# Side-chain replacements in a minibinder against a TusA homolog

The target was a sulfurtransferase TusA homolog from Chromatiaceae: MSIVNYDIAIDATGLACPLPLLRIRKALAILEEGQVLYATATDPDSLRDIQAFSRITKNDLLESYEKESKYHFIIRKGTRTK

The starting design was a helical minibinder of 75 residues: SRRRVLENYIEAFRSFADSSPEAARLSINLAREIVLRGASREEVERRARELRRNFGEEGAMLGRWDIRLWERINQ

In silico complex, binder last:
Amino acid sequence: MSIVNYDIAIDATGLACPLPLLRIRKALAILEEGQVLYATATDPDSLRDIQAFSRITKNDLLESYEKESKYHFIIRKGTRTK
Amino acid sequence: SRRRVLENYIEAFRSFADSSPEAARLSINLAREIVLRGASREEVERRARELRRNFGEEGAMLGRWDIRLWERINQ
Repeated sequence: MSIVNYDIAIDATGLACPLPLLRIRKALAILEEGQVLYATATDPDSLRDIQAFSRITKNDLLESYEKESKYHFIIRKGTRTK
Repeated sequence: SRRRVLENYIEAFRSFADSSPEAARLSINLAREIVLRGASREEVERRARELRRNFGEEGAMLGRWDIRLWERINQ
């Protein structure tokens, strides 16, 4: 697994759903189109929620993987931000 | 606290108001019934199924959040 370059990183480990998604949404709101967010979470519901959120809001979930008991997400901000 | 938990869920539901305003409104109303009025699990599950049926994948996600809220409040 490799970590791509990112513009913002957030740590949502230890938080229960829906808090990881809220943190991700807030971080994406301050990013510009094309910028990249790296997020980590531990609640297994986060994977399903973040996958659905990205599709619904048209942000690009570039990578998602599990490593060392954490879920990792690489999300690029989509074109509908302005 | 129960109020803070409710506020976090309402904020999450509101994040979908632009794309699915009716689903967001219904989910917020259900969340209030869960925390403030003690809605039963059966009622919450029924309304979550209606959200899934009427609003597709987004409704299914919001309904799942309402069920999780019920579980968190009632442990």

The site on the target comprised a loop bearing Cys17 and Pro18, a helical stretch presenting Leu19, Leu21, Leu22 and Arg25, and another running from Asp45 to Thr57. The latter mixed acidic residues (Asp45, Asp49) with basic (Arg48, Arg55) and nonpolar ones (Ala52, Phe53, Ile56). The binder engaged this surface through helices 1 and 4.

All structures were computed, and each effect on binding came from calculation rather than experiment. Every step made one or more replacements in the template, meaning the best design up to that point, and was judged against it.

1. R64A removed a helix 4 arginine that formed a salt bridge with target Asp49 but lay against the like-charged Arg48. Predicted binding remained comparable, and the template was kept. The alanine made no steady contact, while binder Met61 gained packing on target Ala52 and some contacts with the target loop lapsed. The arginine's attraction and repulsion may have roughly cancelled.

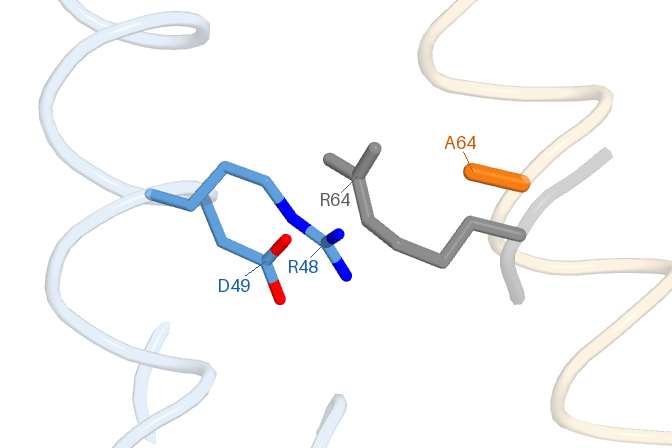
R64A beside target Arg48 and Asp49, with the old side chain gray, the new one orange and target residues blue. These views use one predicted model apiece and draw its polar contacts as dashes; the discussion ignores those that don't recur across predictions.

2. S19E replaced a helix 1 serine that grazed target Ile56, and W65F a helix 4 tryptophan that rested on target Cys17, Pro18, Leu21 and Asp49, hydrogen bonding to the last. The pair was predicted to bind far better and became the template. Binder Glu19 formed a salt bridge with target Arg25, Phe65 kept the tryptophan's packing partners without its hydrogen bond, and helix 1 gained packing on target Cys17, Pro18 and Leu21. Charge pairing and a closer fit around the smaller ring may both have contributed.

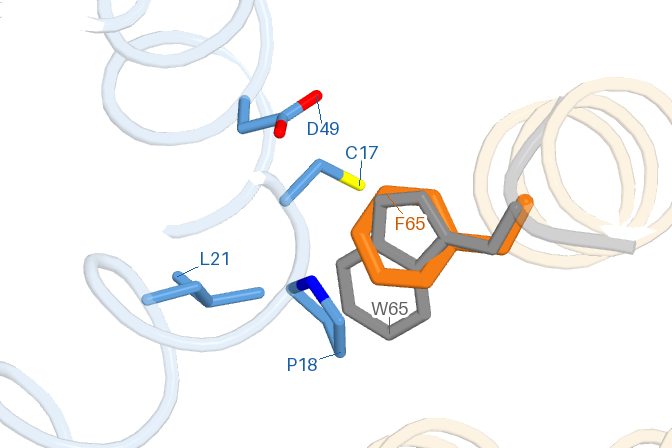
W65F with target Cys17, Pro18, Leu21 and Asp49.

3. A12G removed a helix 1 methyl group lying on target Pro18 and Leu22, while R64I replaced the arginine beside target Arg48. The combination was computed to destabilize binding and was set aside. The binder shifted, with Gly12 only brushing target Leu22 and Ile64 reaching target Ile56. Lost packing and glycine's weak helix propensity were plausible causes, although neither replacement was tested alone.

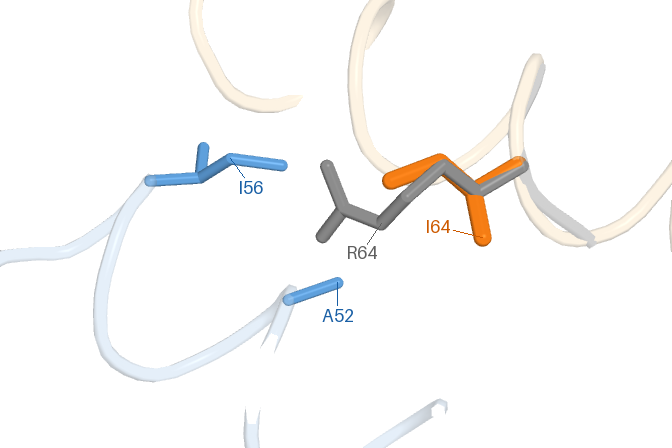
R64I with target Ala52 and Ile56, the old binder superimposed on the new pose.

4. E58D shortened a helix 4 glutamate that leaned on target Ile56. The variant was predicted to be a far poorer binder than the template. The aspartate still touched Ile56, but binder Phe65 lost target Pro18. The contacts hardly explained so large an effect; possibly the shorter chain offered the isoleucine less hydrocarbon while retaining an unpaired charge.

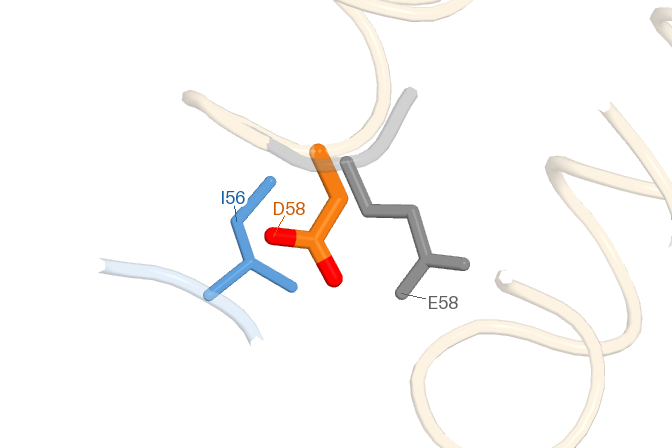
E58D with target Ile56.

5. E58D, again at the contact with target Ile56, was combined with F65I, which removed the ring resting on target Cys17, Pro18, Leu21 and Asp49. In the model, the pair appeared to impair binding severely. The binder moved, and although its Asp58 paired with target Arg25, its Ile65 reached only target Leu21. A branched aliphatic residue probably could not span the ring's patch, but E58D had already been costly alone.

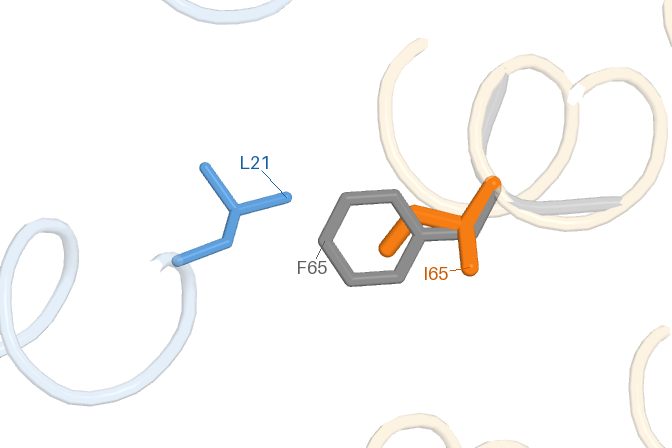
F65I with target Leu21, the old binder superimposed on the new pose.

6. M61R put arginine in place of a helix 4 methionine that contacted target Leu21, Asp49 and Ile56. Predicted binding deteriorated sharply. The binder could no longer be placed reliably, so no new contacts could be assigned. Burying a charge among mostly nonpolar neighbors presumably cost more than the nearby aspartate could repay.

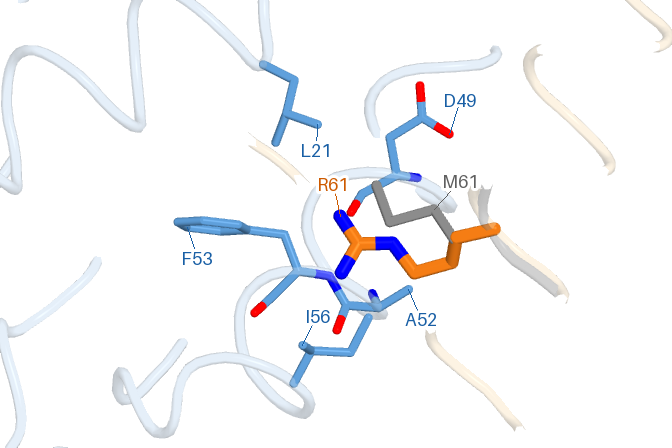
M61R with target Leu21, Asp49, Ala52, Phe53 and Ile56, the variant superimposed on the earlier pose.

7. Y9F removed the hydroxyl from a helix 1 ring lying against target Cys17 and Pro18. The prediction was for better binding, and the variant became the template. The phenylalanine kept these partners, and binder Arg72 gained a hydrogen bond to the target's Cys17 backbone. Dispensing with the hydroxyl may have made the ring easier to bury against the loop.

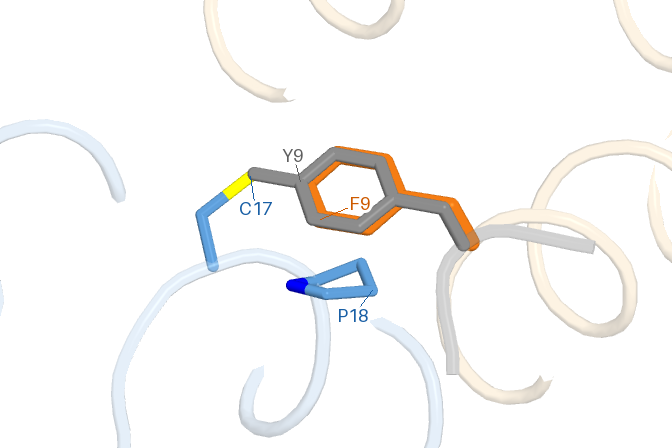
Y9F with target Cys17 and Pro18.

8. F9H exchanged the same ring on target Cys17 and Pro18, and N29D altered a helix 2 residue with no lasting target contact. Together they were computed to be strongly destabilizing for binding. No dependable arrangement of the complex emerged. The more polar histidine was the likelier cause, given its location, but a contribution from the new aspartate could not be excluded.

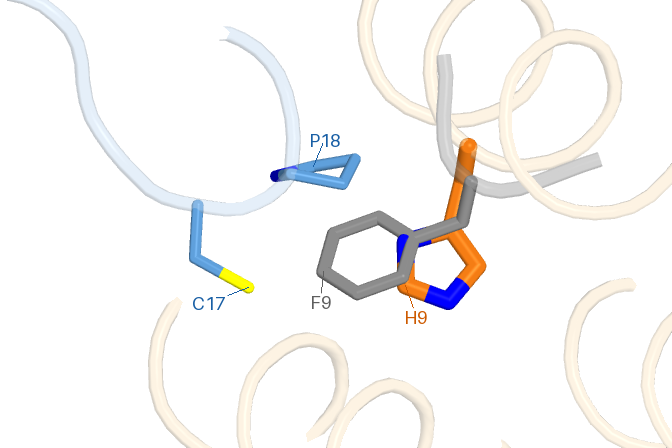
F9H with target Cys17 and Pro18.

9. R68L replaced a helix 4 arginine that touched target Cys17 and formed salt bridges with target Asp45 and Asp49. The variant was expected to bind far more weakly than the template. The leucine retained only Cys17, and binder Phe16 and Met61 both lost target Leu21. This acidic patch probably required a long, positively charged partner.

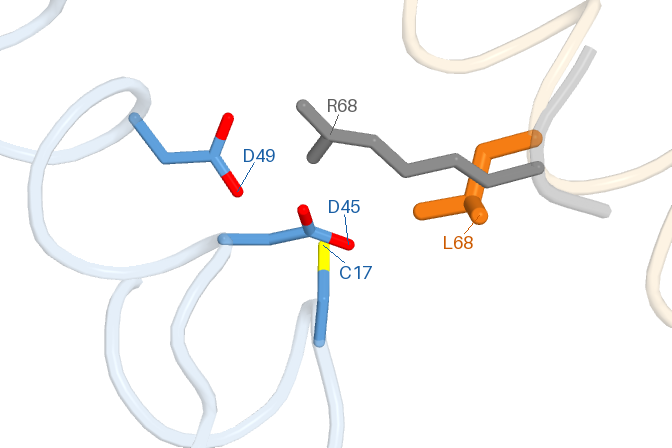
R68L with target Cys17, Asp45 and Asp49.

10. E19L, E57R and E58D changed glutamates that all touched target Ile56; the first also paired with target Arg25, and the second, on helix 4, with target Arg55. The set appeared to impair modelled binding greatly. Binder Leu19 lay on target Ile56 and Thr57, binder Asp58 stayed on Ile56, and binder Arg57 faced the like charge of target Arg55. Loss of charge complementarity was a plausible cause, though inseparable from the cost of E58D.

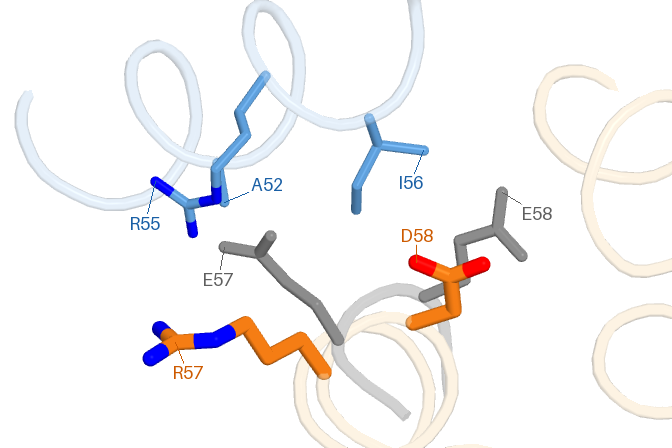
E57R and E58D with target Ala52, Arg55 and Ile56.

11. R72E reversed the charge of the helix 4 residue that hydrogen bonded to the backbone of target Cys17. Predicted binding remained comparable, and the template was unchanged. The glutamate found no stable partner, while binder Arg68 traded its salt bridge with target Asp49 for one with Asp43. The backbone hydrogen bond therefore seemed dispensable, or was offset by this rearrangement.

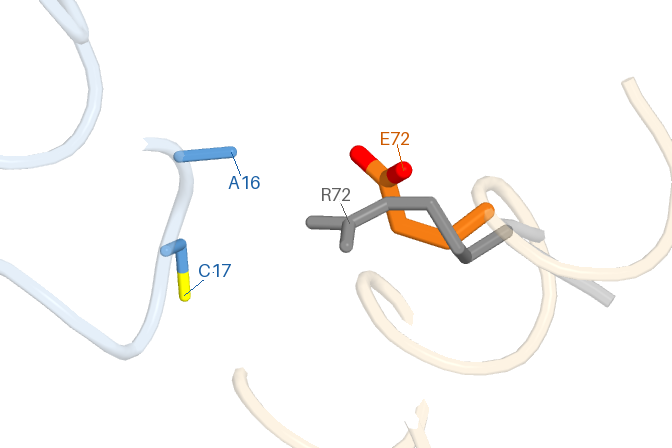
R72E with target Ala16 and Cys17.

12. E11F replaced a helix 1 glutamate that touched target Leu22 and paired with Lys26, while R68Y replaced the arginine at target Cys17, Asp45 and Asp49. The prediction was for far worse binding. In an altered pose, the phenylalanine met target Leu19 and Leu22, and the tyrosine touched target Ala52 and hydrogen bonded to Asp49. These gains apparently did not make up for the lost salt bridges, consistent with R68L.

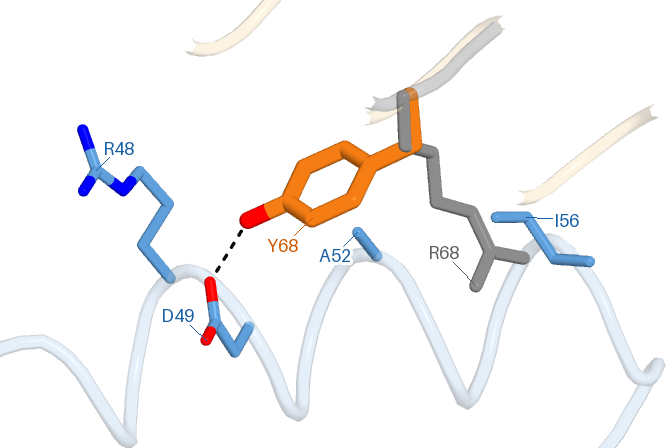
R68Y with target Arg48, Asp49, Ala52 and Ile56, the old binder superimposed on the new pose.

13. F9W enlarged the ring on target Cys17 and Pro18, and E57A removed the glutamate that paired with target Arg55 and touched Ile56. The calculation rated the pair as highly destabilizing for binding. It gave no trustworthy placement of the binder, so crowding at the loop and loss of the salt bridge both remained conjectures.

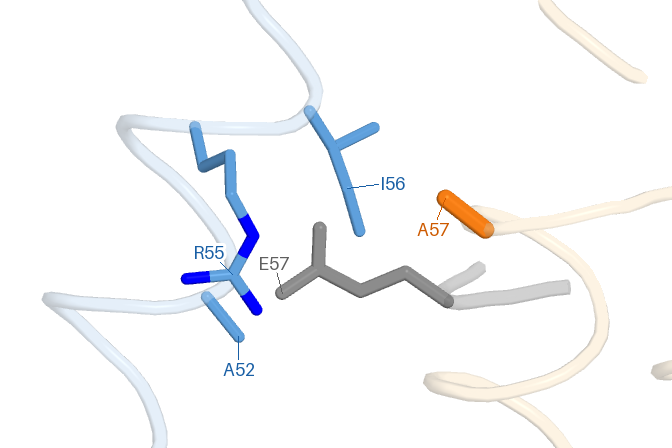
E57A with target Ala52, Arg55 and Ile56.

14. A12G removed the methyl on target Pro18 and Leu22, while E19K and E57L replaced the partners of target Arg25 and Arg55. The result was predicted to be a much poorer binder than the template. Its position on the target was uncertain. A more flexible helix, a lysine facing arginine and the loss of acidic partners could each have played a part.

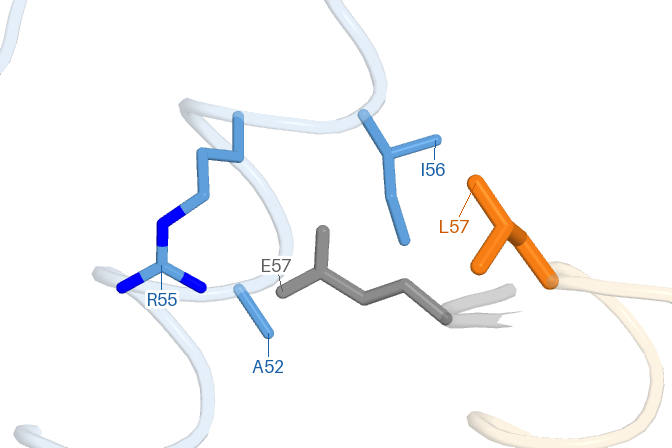
E57L with target Ala52, Arg55 and Ile56.

15. E19N substituted a shorter, neutral amide for the glutamate that paired with target Arg25 and touched Ile56. It appeared to impair binding in the model. The asparagine made no salt bridge and only skimmed Ile56. This single replacement suggested that the glutamate's charge, reach or both mattered independently of the W65F replacement that had accompanied it.

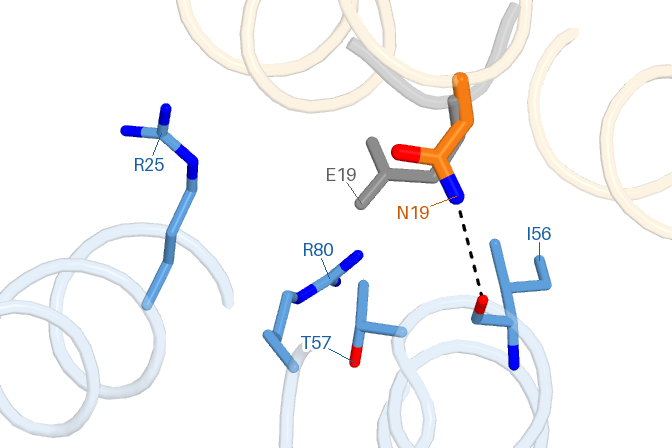
E19N with target Arg25, Ile56, Thr57 and Arg80.

16. M61L replaced the methionine, which by then contacted target Leu21, Asp49, Phe53 and Ile56. Predicted binding improved, and the variant became the template. The leucine retained only Asp49 and Ile56, so the contacts did not explain the gain. A less flexible side chain that remained nonpolar may have been cheaper to immobilize.

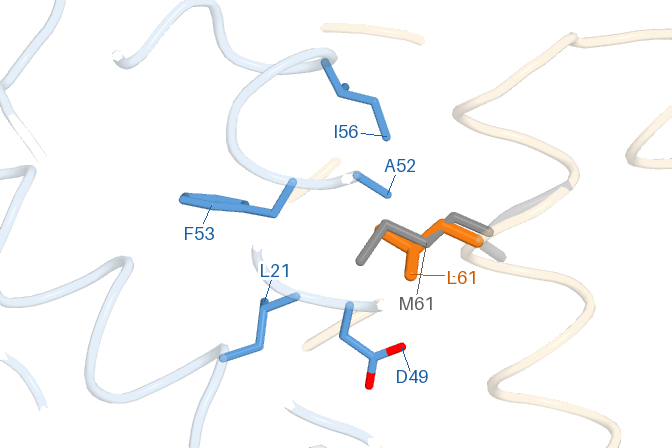
M61L with target Leu21, Asp49, Ala52, Phe53 and Ile56.

17. N8W replaced a helix 1 asparagine that sat against target Pro18 and Leu19. Computed binding was worse. The tryptophan touched the same residues, while the salt bridge between binder Glu19 and target Arg25 disappeared. The added bulk reached no new partner and may have disturbed the seating of helix 1.

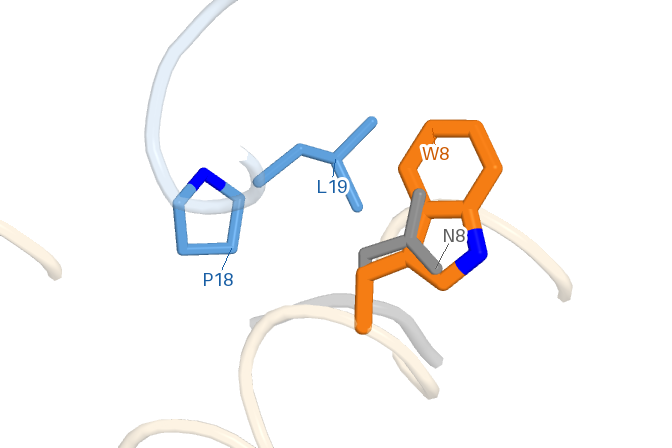
N8W with target Pro18 and Leu19.

18. R37E on helix 2 and I67M on helix 4 altered residues without persistent target contacts, while E58L replaced the glutamate on target Ile56. The set was predicted to stabilize binding and was carried forward. The leucine stayed on Ile56, and binder Phe16 gained contact with target Arg25. A nonpolar partner plausibly suited the isoleucine, which would also fit the result for E58D, but none of the three replacements was isolated.

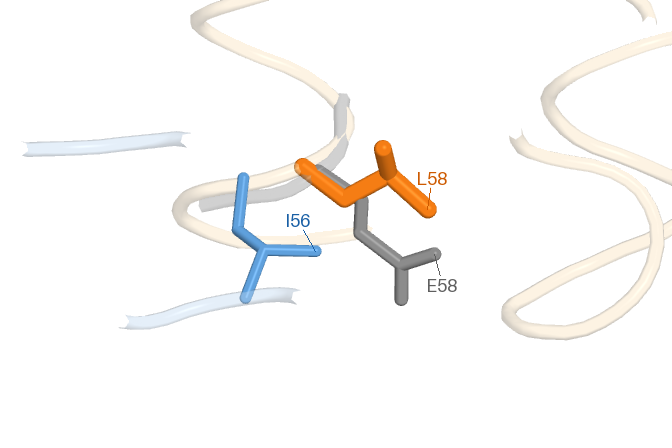
E58L with target Ile56.

19. R64W replaced the arginine that lay against target Arg48 and paired with Asp49. The variant was expected to be a far poorer binder than the template. The tryptophan spread over target Arg48, Asp49, Ala52 and Ile56, but the binder shifted, and its Asn8, Phe9 and Glu11 lost target Pro18, Cys17 and Leu22, respectively. The local packing was probably gained at the expense of helix 1.

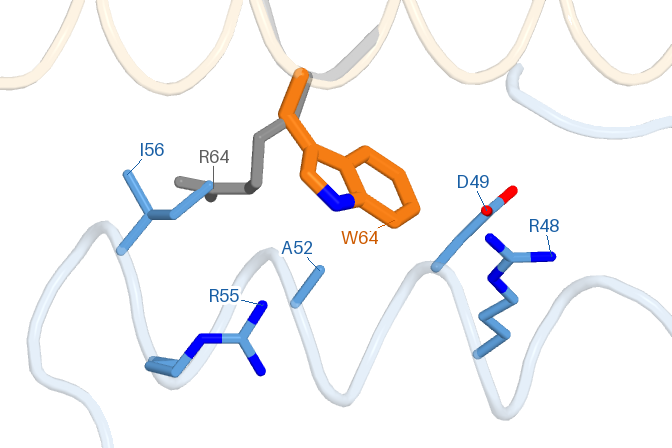
R64W with target Arg48, Asp49, Ala52, Arg55 and Ile56, the old binder superimposed on the new pose.

The best design was that of step 18, carrying Y9F, S19E, R37E, E58L, M61L, W65F and I67M. It had a confidently modelled interface and was predicted to bind far better than the starting design.

Its sequence was: SRRRVLENFIEAFRSFADESPEAARLSINLAREIVLEGASREEVERRARELRRNFGELGALLGRFDMRLWERINQ

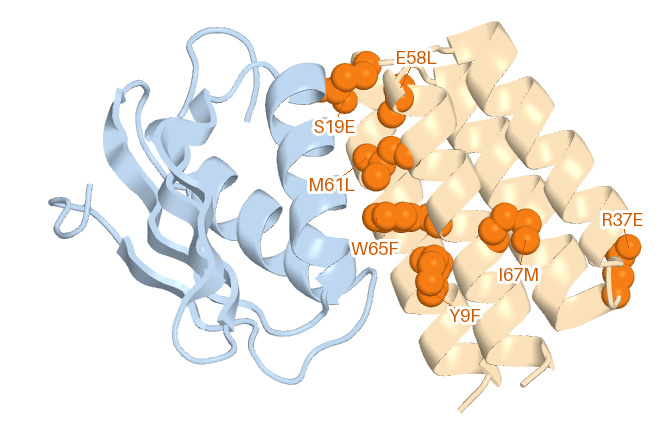
The final complex, with the target pale blue, the binder pale orange and side chains that differ from the start as orange spheres.

Overall, the predictions favored a nonpolar center with side chains of moderate size. Phenylalanines at binder positions 9 and 65 covered target Cys17 and Pro18, supported by binder Asn8 and Ala12. Leucine was preferred at position 61 and, less certainly, at 58, both against target Ile56. Binder Phe16, which was never varied, spanned target Leu21, Arg25, Phe53 and Ile56.

Around this center, the predictions favored complementary charges: arginine at binder position 68 for target Asp45 and Asp49, glutamate at 19 for target Arg25 and, on evidence from combined replacements only, glutamate at 57 for target Arg55. The binder tolerated alanine at 64 and glutamate at 72. The predictions disfavored arginine at 61, aspartate at 58, loss of charge at 19 or 68, and tryptophan at 8 or 64. Glycine at 12, histidine or tryptophan at 9, and isoleucine at 65 also fared poorly, though only in combination with other replacements.